The target is a KTSC domain-containing protein from Bacillota, possibly a single domain of it.

Target sequence: MSTMFESSNYFVRIKNKSGHLKITIWNNSGDKLLSDFLGPDPASQFWNKVESLTDDILIKDLKEKIAVL

Starting nanobody, numbered sequentially along the chain: QVKLEESGGGSVQTGGSLRLTCAASGRTSSLDTMGWFRQAPGKEREFVSGIFLEGGLAGYADSVKGRFTISRDNAKNTVDLQMNSLKPEDTAIYYCAAITAERGGFALSAVNYWGQGTQVTVSS

Structure prediction before any mutation:
């Protein structure tokens, strides 16, 4: 199962497979910036990578999408 | 395998419009994105536009944003590039590209399949 959305200047795909979320983020030119699993822990390595993009809108939208999955 | 066939290229004057179509055949169910790249003489192939086949989210190079529109028809396995307000700088060979789900996106290095290209020429 997968959900795609656009946030700020990014494309985001969230694949949910048996409780494991794989999140892929591309810039608007289609370059893959990250593709990582989100663990159940909010302090996961994934969030460190997303925060390094320094885009508060992306972070907010991503958290909102994850919360409704 | 996947085969891509472009159509719709040609010559127009500055300010004109063209519509390119790319038809995919073969194992198209493996495709994640399709898009267009272009190459002018003496330059490297550059991204123009791409679309995620699931969901229809589209990306554009800054140089074409607002003038070009990409769309897809999953029932026909086609993508179209509507090119409006064409400029001489848009003159190039336009290549259809397809990328499988393992790679995703529209990066040049991720392209799995290329069409043969169609010439677009925009005169002053």
């Amino acid at each position: 199962m997968s959900t795609m959305f656009e946030s700020s200047n990014y494309f985001v795909r969230i694949k949910n497979k048996s409780g494991h979320l794989k999140i892929t983020i591309w810039n608007n030119s289609g370059d893959k910036l990250l593709s990582d699993f989100l663990g159940p822990d909010p302090a996961s390595q994934f969030w460190n990578k997303v925060e390094s993009l320094t885009d508060d809108i992306l972070i907010k939208d991503l958290k909102e999408k994850i919360a409704v999955l | 395998q996947v085969k891509l066939e472009e159509s719709g290229g040609g010559s127009v004057q500055t300010g004109g419009s063209l519509r390119l179509t790319c038809a995919a055949s073969g194992r198209t169910s493996s495709l994640d994105t399709m898009g267009w790249f272009r190459q002018a003489p003496g330059k490297e192939r550059e991204f123009v536009s791409g679309i995620f086949l699931e969901g229809g989210l589209a990306g554009y190079a800054d140089s074409v944003k607002g003038r070009f529109t990409i769309s897809r028809d999953n029932a026909k396995n086609t993508v179209d590039l509507q090119m409006n307000s064409l400029k001489p700088e848009d003159t190039a060979i336009y290549y259809c590209a397809a990328i499988t789900a393992e790679r995703g996106g529209f990066a040049l290095s991720a392209v799995n399949y290329w069409g043969q290209g169609t010439q677009v020429t925009v005169s002053s």

All structures and binding changes described here are computed predictions, not measurements.

The first trial makes the substitution Gly104Trp in the binder's CDR3, where the glycine only grazes the target's Trp26. By the prediction, Gly104Trp is a large loss for binding. The variant has no reliable docked position, so its contacts cannot be read. The largest side chain may simply not fit where there was none, and the starting design remains the baseline.

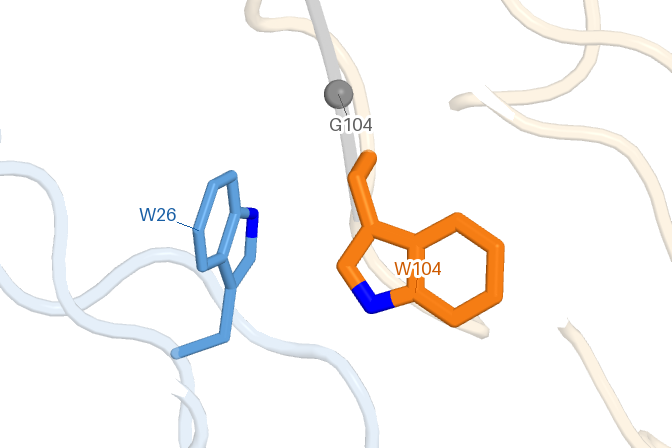
Gly104Trp beside the target's Trp26, with the old side chain in gray, the new one in orange and target residues in blue. In every panel, a dashed line is a polar contact in that particular model; the text goes by what most predictions agree on, which may be fewer bonds.

Glu102Trp, also in CDR3, replaces a glutamate in marginal contact with the target's Lys32. If it is applied, binding is predicted to fall steeply. No dependable complex emerges. The glutamate's charge may complement the lysine or help shape the loop, but so faint a contact does not settle the matter.

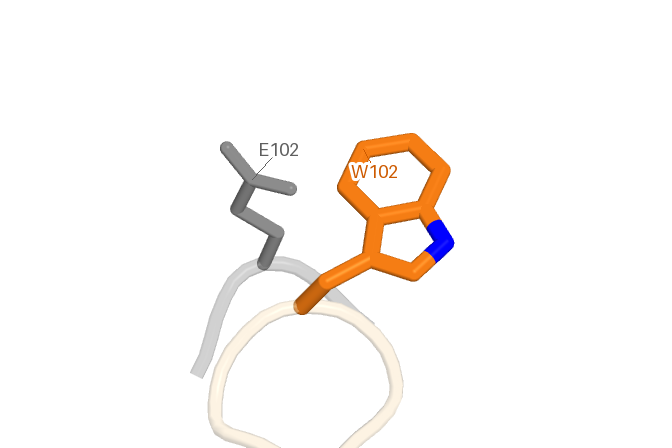
Glu102Trp, with no target residue near enough to be drawn.

Phe106His alters a CDR3 residue that rests against the target's Phe11, Ser29 and Gly30 and forms a backbone-to-backbone hydrogen bond with Gly30. The substitution appears detrimental to predicted binding, and the binder's placement becomes uncertain. Histidine keeps a flat ring, but a smaller, more polar one that probably covers Phe11 less well.

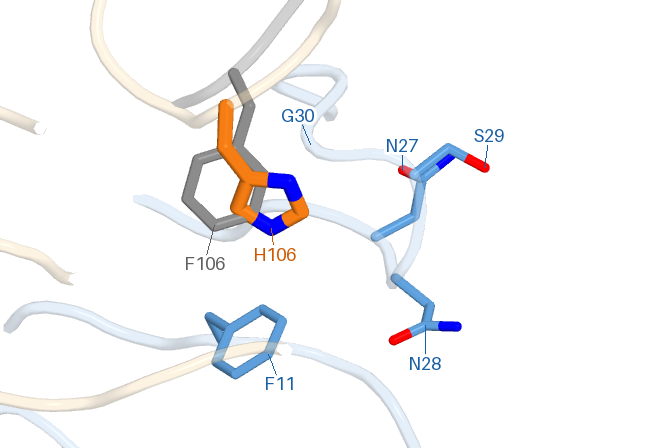
Phe106His with the target's Phe11, Asn27, Asn28, Ser29 and Gly30.

In CDR2, Phe52Thr replaces a ring that lies against Met4, Phe11 and Trp26, a hydrophobic patch on the target's strands. The computed verdict is that binding is sharply down, with no trustworthy binding mode. Threonine is probably too short and polar to span these three side chains.

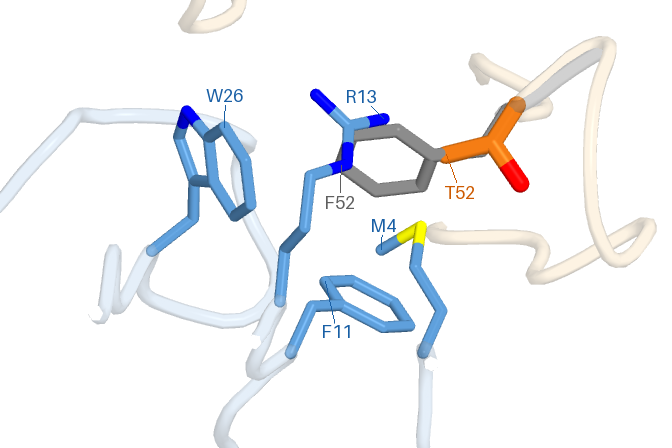
Phe52Thr laid onto the baseline's pose, with the target's Met4, Phe11, Arg13 and Trp26.

Gly59Leu adds a side chain to CDR2 where the glycine just brushes the target's Phe11 and Asn28. With it, the modelled complex seems much more loosely bound, and the partners have no clear arrangement. Leucine might ordinarily pack well beside phenylalanine, but there may be too little room here.

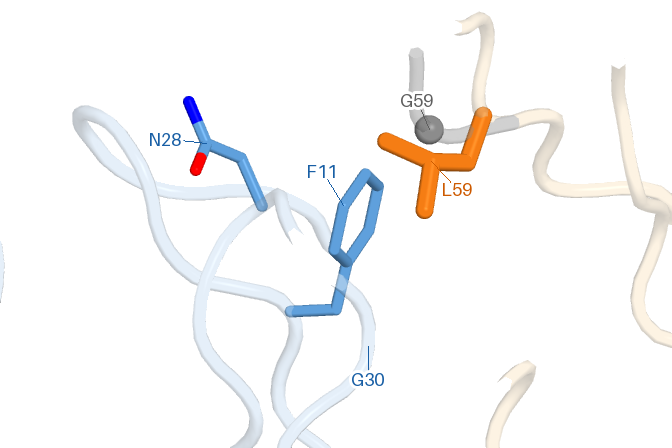
Gly59Leu with the target's Phe11, Asn28 and Gly30.

Gly104Met returns to the CDR3 glycine at the edge of the target's Trp26, this time with a flexible, unbranched side chain. It is predicted to be a major loss for binding, and the docking is unreliable. Even a side chain that can bend around obstacles is apparently not accommodated.

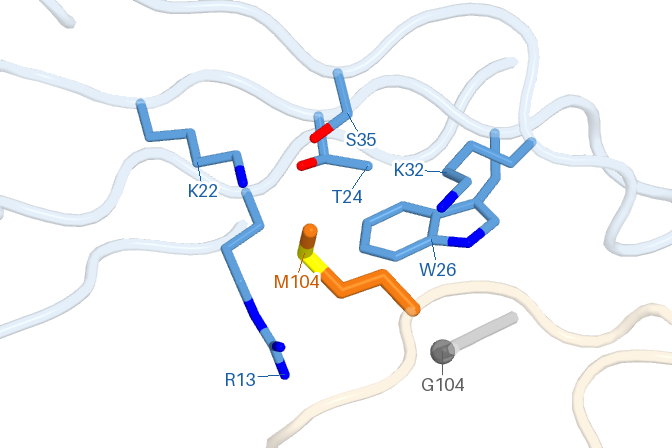
Gly104Met with the target's Arg13, Lys22, Thr24, Trp26, Lys32 and Ser35.

Gly104Phe puts a benzene ring at the same position, within reach of the target's Trp26. If this substitution is made, binding is expected to drop markedly. No convincing complex forms. Aromatic rings often stack, but the loop may depend on glycine's small size or on backbone angles that other residues adopt poorly.

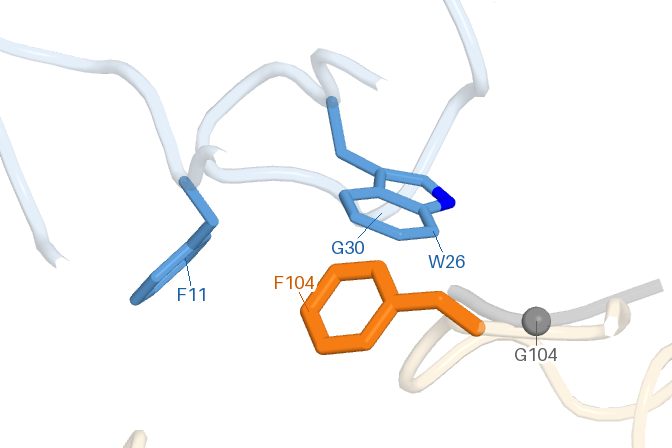
Gly104Phe with the target's Phe11, Trp26 and Gly30.

Leu57Arg changes a CDR2 leucine that sits against the target's Met4, Phe5, Glu6 and Phe11. It appears highly detrimental to predicted binding and leaves the binder's position unresolved. Although arginine could in principle pair with Glu6, the other neighbors are nonpolar, and burying a charge among them is probably costly.

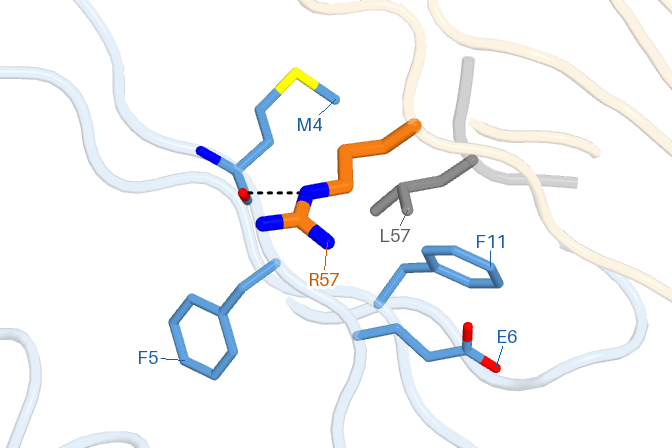
Leu57Arg with the target's Met4, Phe5, Glu6 and Phe11.

Phe52Tyr adds a single hydroxyl to the binder's ring that contacts the target's Met4, Phe11 and Trp26. The prediction is that binding is far down, with no secure placement on the target. A snug, nonpolar site would explain this, offering the hydroxyl neither space nor a hydrogen-bonding partner.

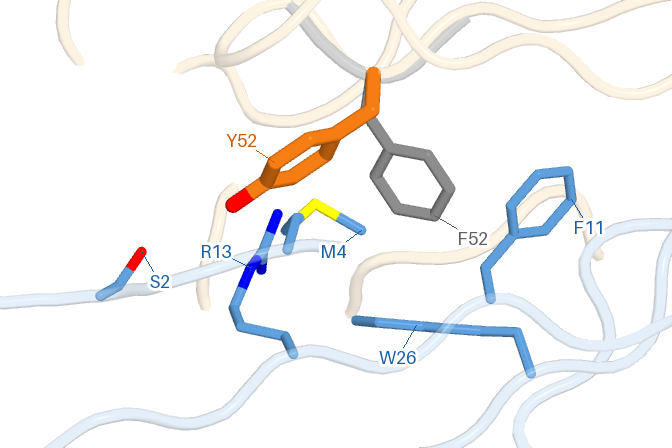
Phe52Tyr laid onto the baseline's pose, with the target's Ser2, Met4, Phe11, Arg13 and Trp26.

Phe52Met exchanges that same ring for a flexible hydrophobic chain facing the same three target residues. With this substitution, the predicted complex seems far more loosely bound, and its geometry is uncertain. Taken with threonine and tyrosine, the result suggests that the patch needs phenylalanine's flat shape as well as its nonpolar character.

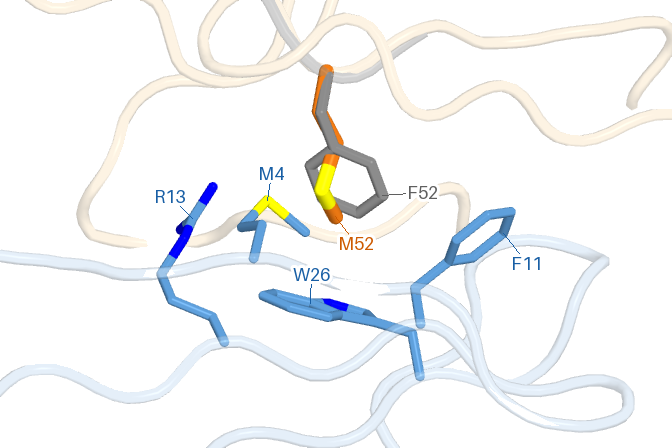
Phe52Met laid onto the baseline's pose, with the target's Met4, Phe11, Arg13 and Trp26.

Phe106Trp enlarges the CDR3 ring that meets the target's Phe11, Ser29 and Gly30. By the prediction, it is a gain for binding, and the variant becomes the baseline. Tryptophan keeps the packing against Phe11 and Gly30 and the backbone bond to Gly30, and adds a hydrogen bond to the backbone of the target's Asn28. It no longer packs against Ser29, and two other contacts lapse: binder Phe47 with target Ser29, and binder Leu57 with target Glu6. The indole probably outweighs these by combining a broad nonpolar face with an NH donor, whereas histidine offers a donor on a much smaller ring.

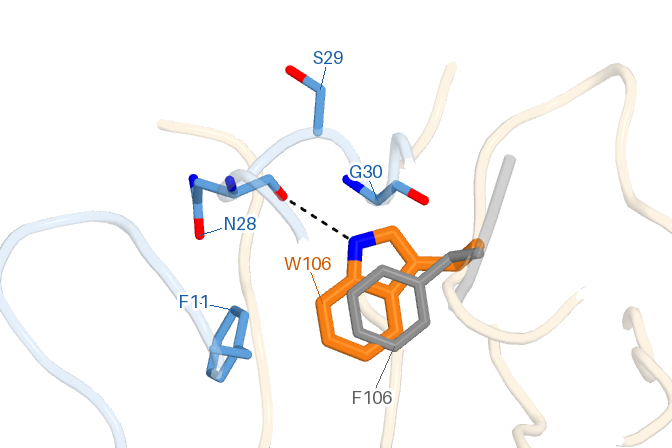
Phe106Trp with the target's Phe11, Asn28, Ser29 and Gly30.

Ala107His alters the next CDR3 residue, which rests on the target's Asp31 and hydrogen-bonds to Gly30, backbone to backbone. If it is applied to the new baseline, binding is predicted to decline greatly. The histidine only skims Ser29, Gly30 and Asp31, and the backbone bond is gone, although the binder's Leu57 regains its contact with Glu6. The bulkier side chain probably holds the two backbones apart.

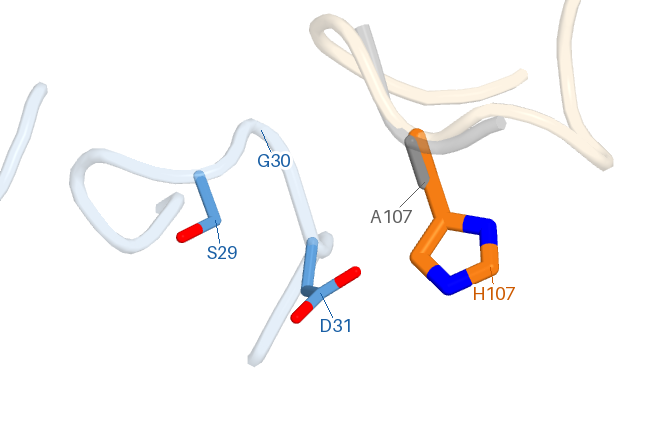
Ala107His with the target's Ser29, Gly30 and Asp31.

Gly59Asn places a polar amide at the CDR2 position that lightly touches the target's Phe11 and Asn28. It appears detrimental to predicted binding, so the baseline keeps its glycine. Yet the asparagine packs against Phe11 and hydrogen-bonds to the Asn28 backbone, and the binder's Trp106 picks up contact with Ser29. These contacts do not explain the decline, though crowding or backbone strain would fit both this result and that of leucine.

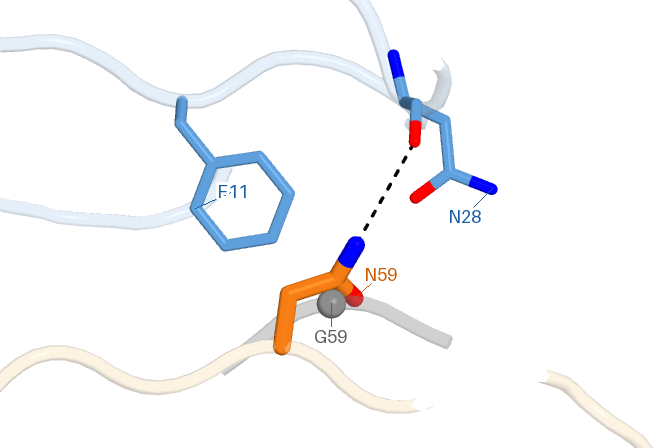
Gly59Asn with the target's Phe11 and Asn28.

Leu53Phe changes a CDR2 residue that has no persistent contact with the target. The computed verdict is that binding is up, and this substitution joins Phe106Trp in the baseline. The phenylalanine makes no lasting contact either, but its binder neighbor Glu54 now packs against the target's Met4, hydrogen-bonds to the Thr3 backbone and forms a salt bridge with Arg13. The benefit is probably indirect, with the new ring settling CDR2 so that the glutamate reaches these partners.

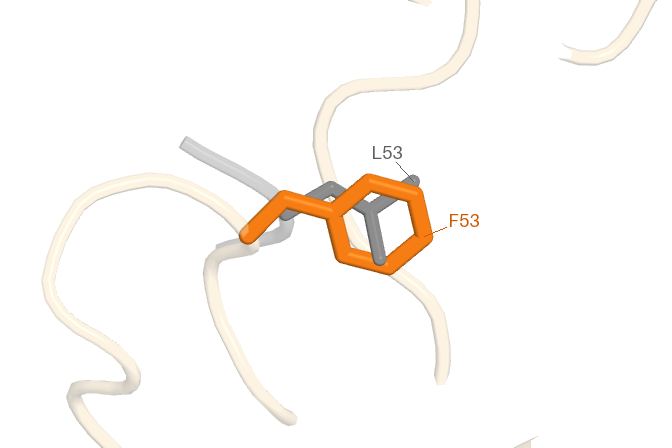
Leu53Phe, with no target residue close enough to be shown.

Gly104Leu tries a branched aliphatic side chain at the CDR3 glycine bordering the target's Trp26. With it, the modelled complex seems much less tightly bound, and no reliable arrangement is found. The changes in the baseline have apparently not made this position receptive to bulk.

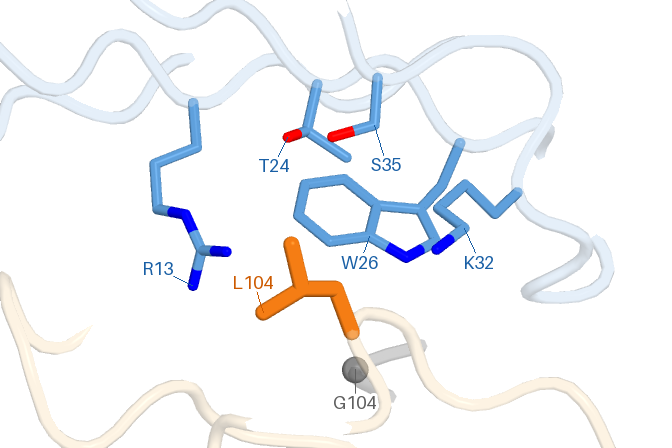
Gly104Leu with the target's Arg13, Thr24, Trp26, Lys32 and Ser35.

Ala101Lys introduces a long, positively charged side chain at a CDR3 position with no regular target contact. It is predicted to be a gain for binding and is carried into the baseline. The lysine also has no steady partner on the target, so contacts do not account for the gain. An effect on loop conformation or overall charge is possible.

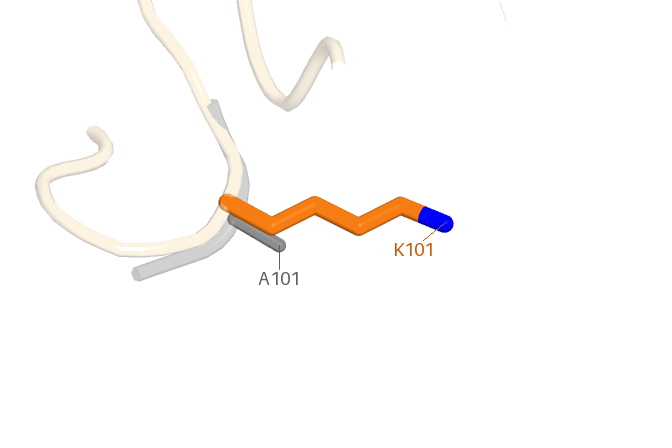
Ala101Lys, with no target residue within drawing range.

Trp106Thr replaces the binder's indole, which packs against the target's Phe11 and Gly30 and bonds to the Asn28 backbone. If this substitution is made, binding is expected to fall heavily. The variant has no well-defined position on the target. Threonine can donate a hydrogen bond but has little surface to offer, consistent with a site that prefers a large aromatic ring.

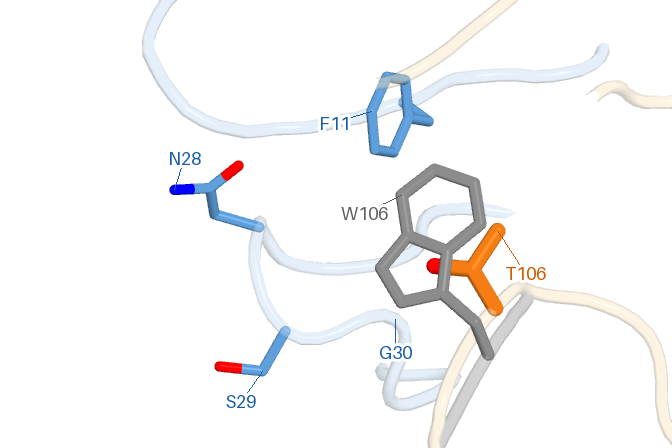
Trp106Thr with the target's Phe11, Asn28, Ser29 and Gly30.

Glu102Ile swaps the CDR3 glutamate that grazes the target's Lys32 for a compact hydrophobic residue. It appears strongly detrimental to predicted binding, and the docking is again uncertain. Isoleucine and tryptophan differ greatly in size but both remove the negative charge, so charge or polarity may matter more here than the faint contact suggests.

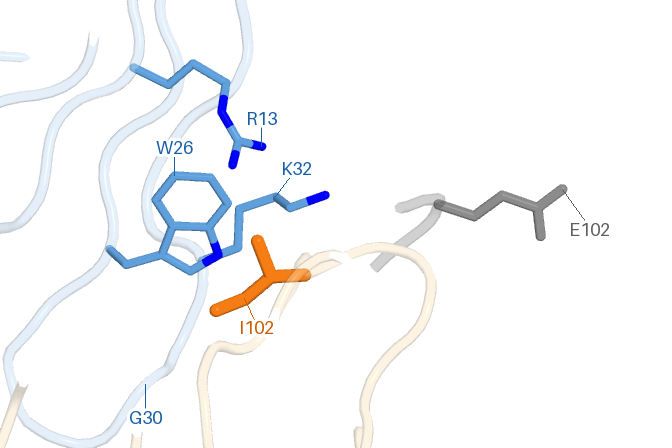
Glu102Ile laid onto the baseline's pose, with the target's Arg13, Trp26, Gly30 and Lys32.

Gly104Thr gives a small polar side chain to the CDR3 position that just reaches the target's Trp26. The prediction is that binding is sharply down. The threonine packs against Trp26 and hydrogen-bonds to the target's Lys32, but the backbone bond between binder Ala107 and target Gly30 is lost. This suggests that even a modest side chain at position 104 displaces the loop, at a cost its own contacts cannot repay.

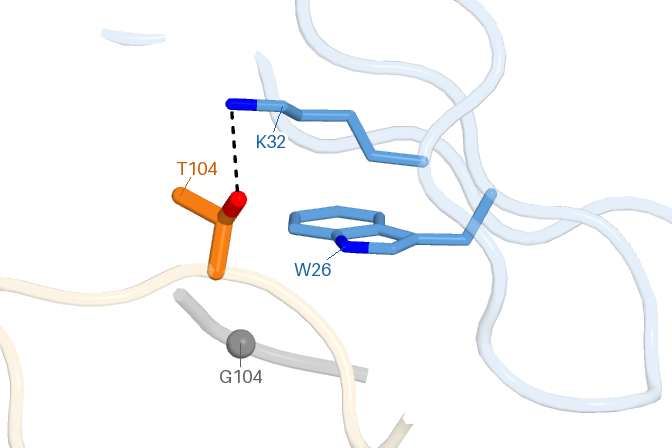
Gly104Thr with the target's Trp26 and Lys32.

The best design is the final baseline, carrying Leu53Phe, Ala101Lys and Phe106Trp. It is predicted to bind far better than the starting nanobody, and its interface is modelled with confidence.

Final sequence: QVKLEESGGGSVQTGGSLRLTCAASGRTSSLDTMGWFRQAPGKEREFVSGIFFEGGLAGYADSVKGRFTISRDNAKNTVDLQMNSLKPEDTAIYYCAAITKERGGWALSAVNYWGQGTQVTVSS

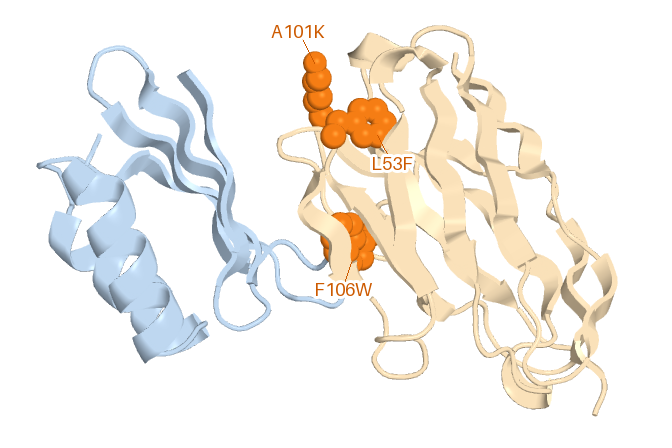
The whole final complex, with the target in pale blue, the binder in pale orange and the side chains that differ from the start as orange spheres.

The predictions favor a binder that covers the target's hydrophobic strand surface with well-fitted nonpolar side chains: Phe52 against Met4, Phe11 and Trp26, and Leu57 against Met4, Phe5 and Phe11. Beside this patch, they favor the binder's acidic Asp32 and Glu54, both paired with the target's Arg13, with Glu54 also hydrogen-bonding to Ser2 and the Thr3 backbone. Phe53 and Lys101 are preferred in the binder without making steady contact themselves.

Along the target's loop from Asn28 to Lys32, the predictions favor close hydrogen bonding. The binder's Trp106 supplies a large ring for Phe11 and a donor for the Asn28 backbone, while a small residue, Ala107, joins it in bonding to the Gly30 backbone. The main chains of binder Tyr60 and Arg103 bond to target Asn28 and Lys32, respectively.

The predictions disfavor side chains at the binder's Gly59 and Gly104, even ones that add contacts. They also weigh against bulk at 107, smaller residues at 106, a positive charge at 57, hydrophobic replacements for Glu102, and even conservative departures from phenylalanine at 52.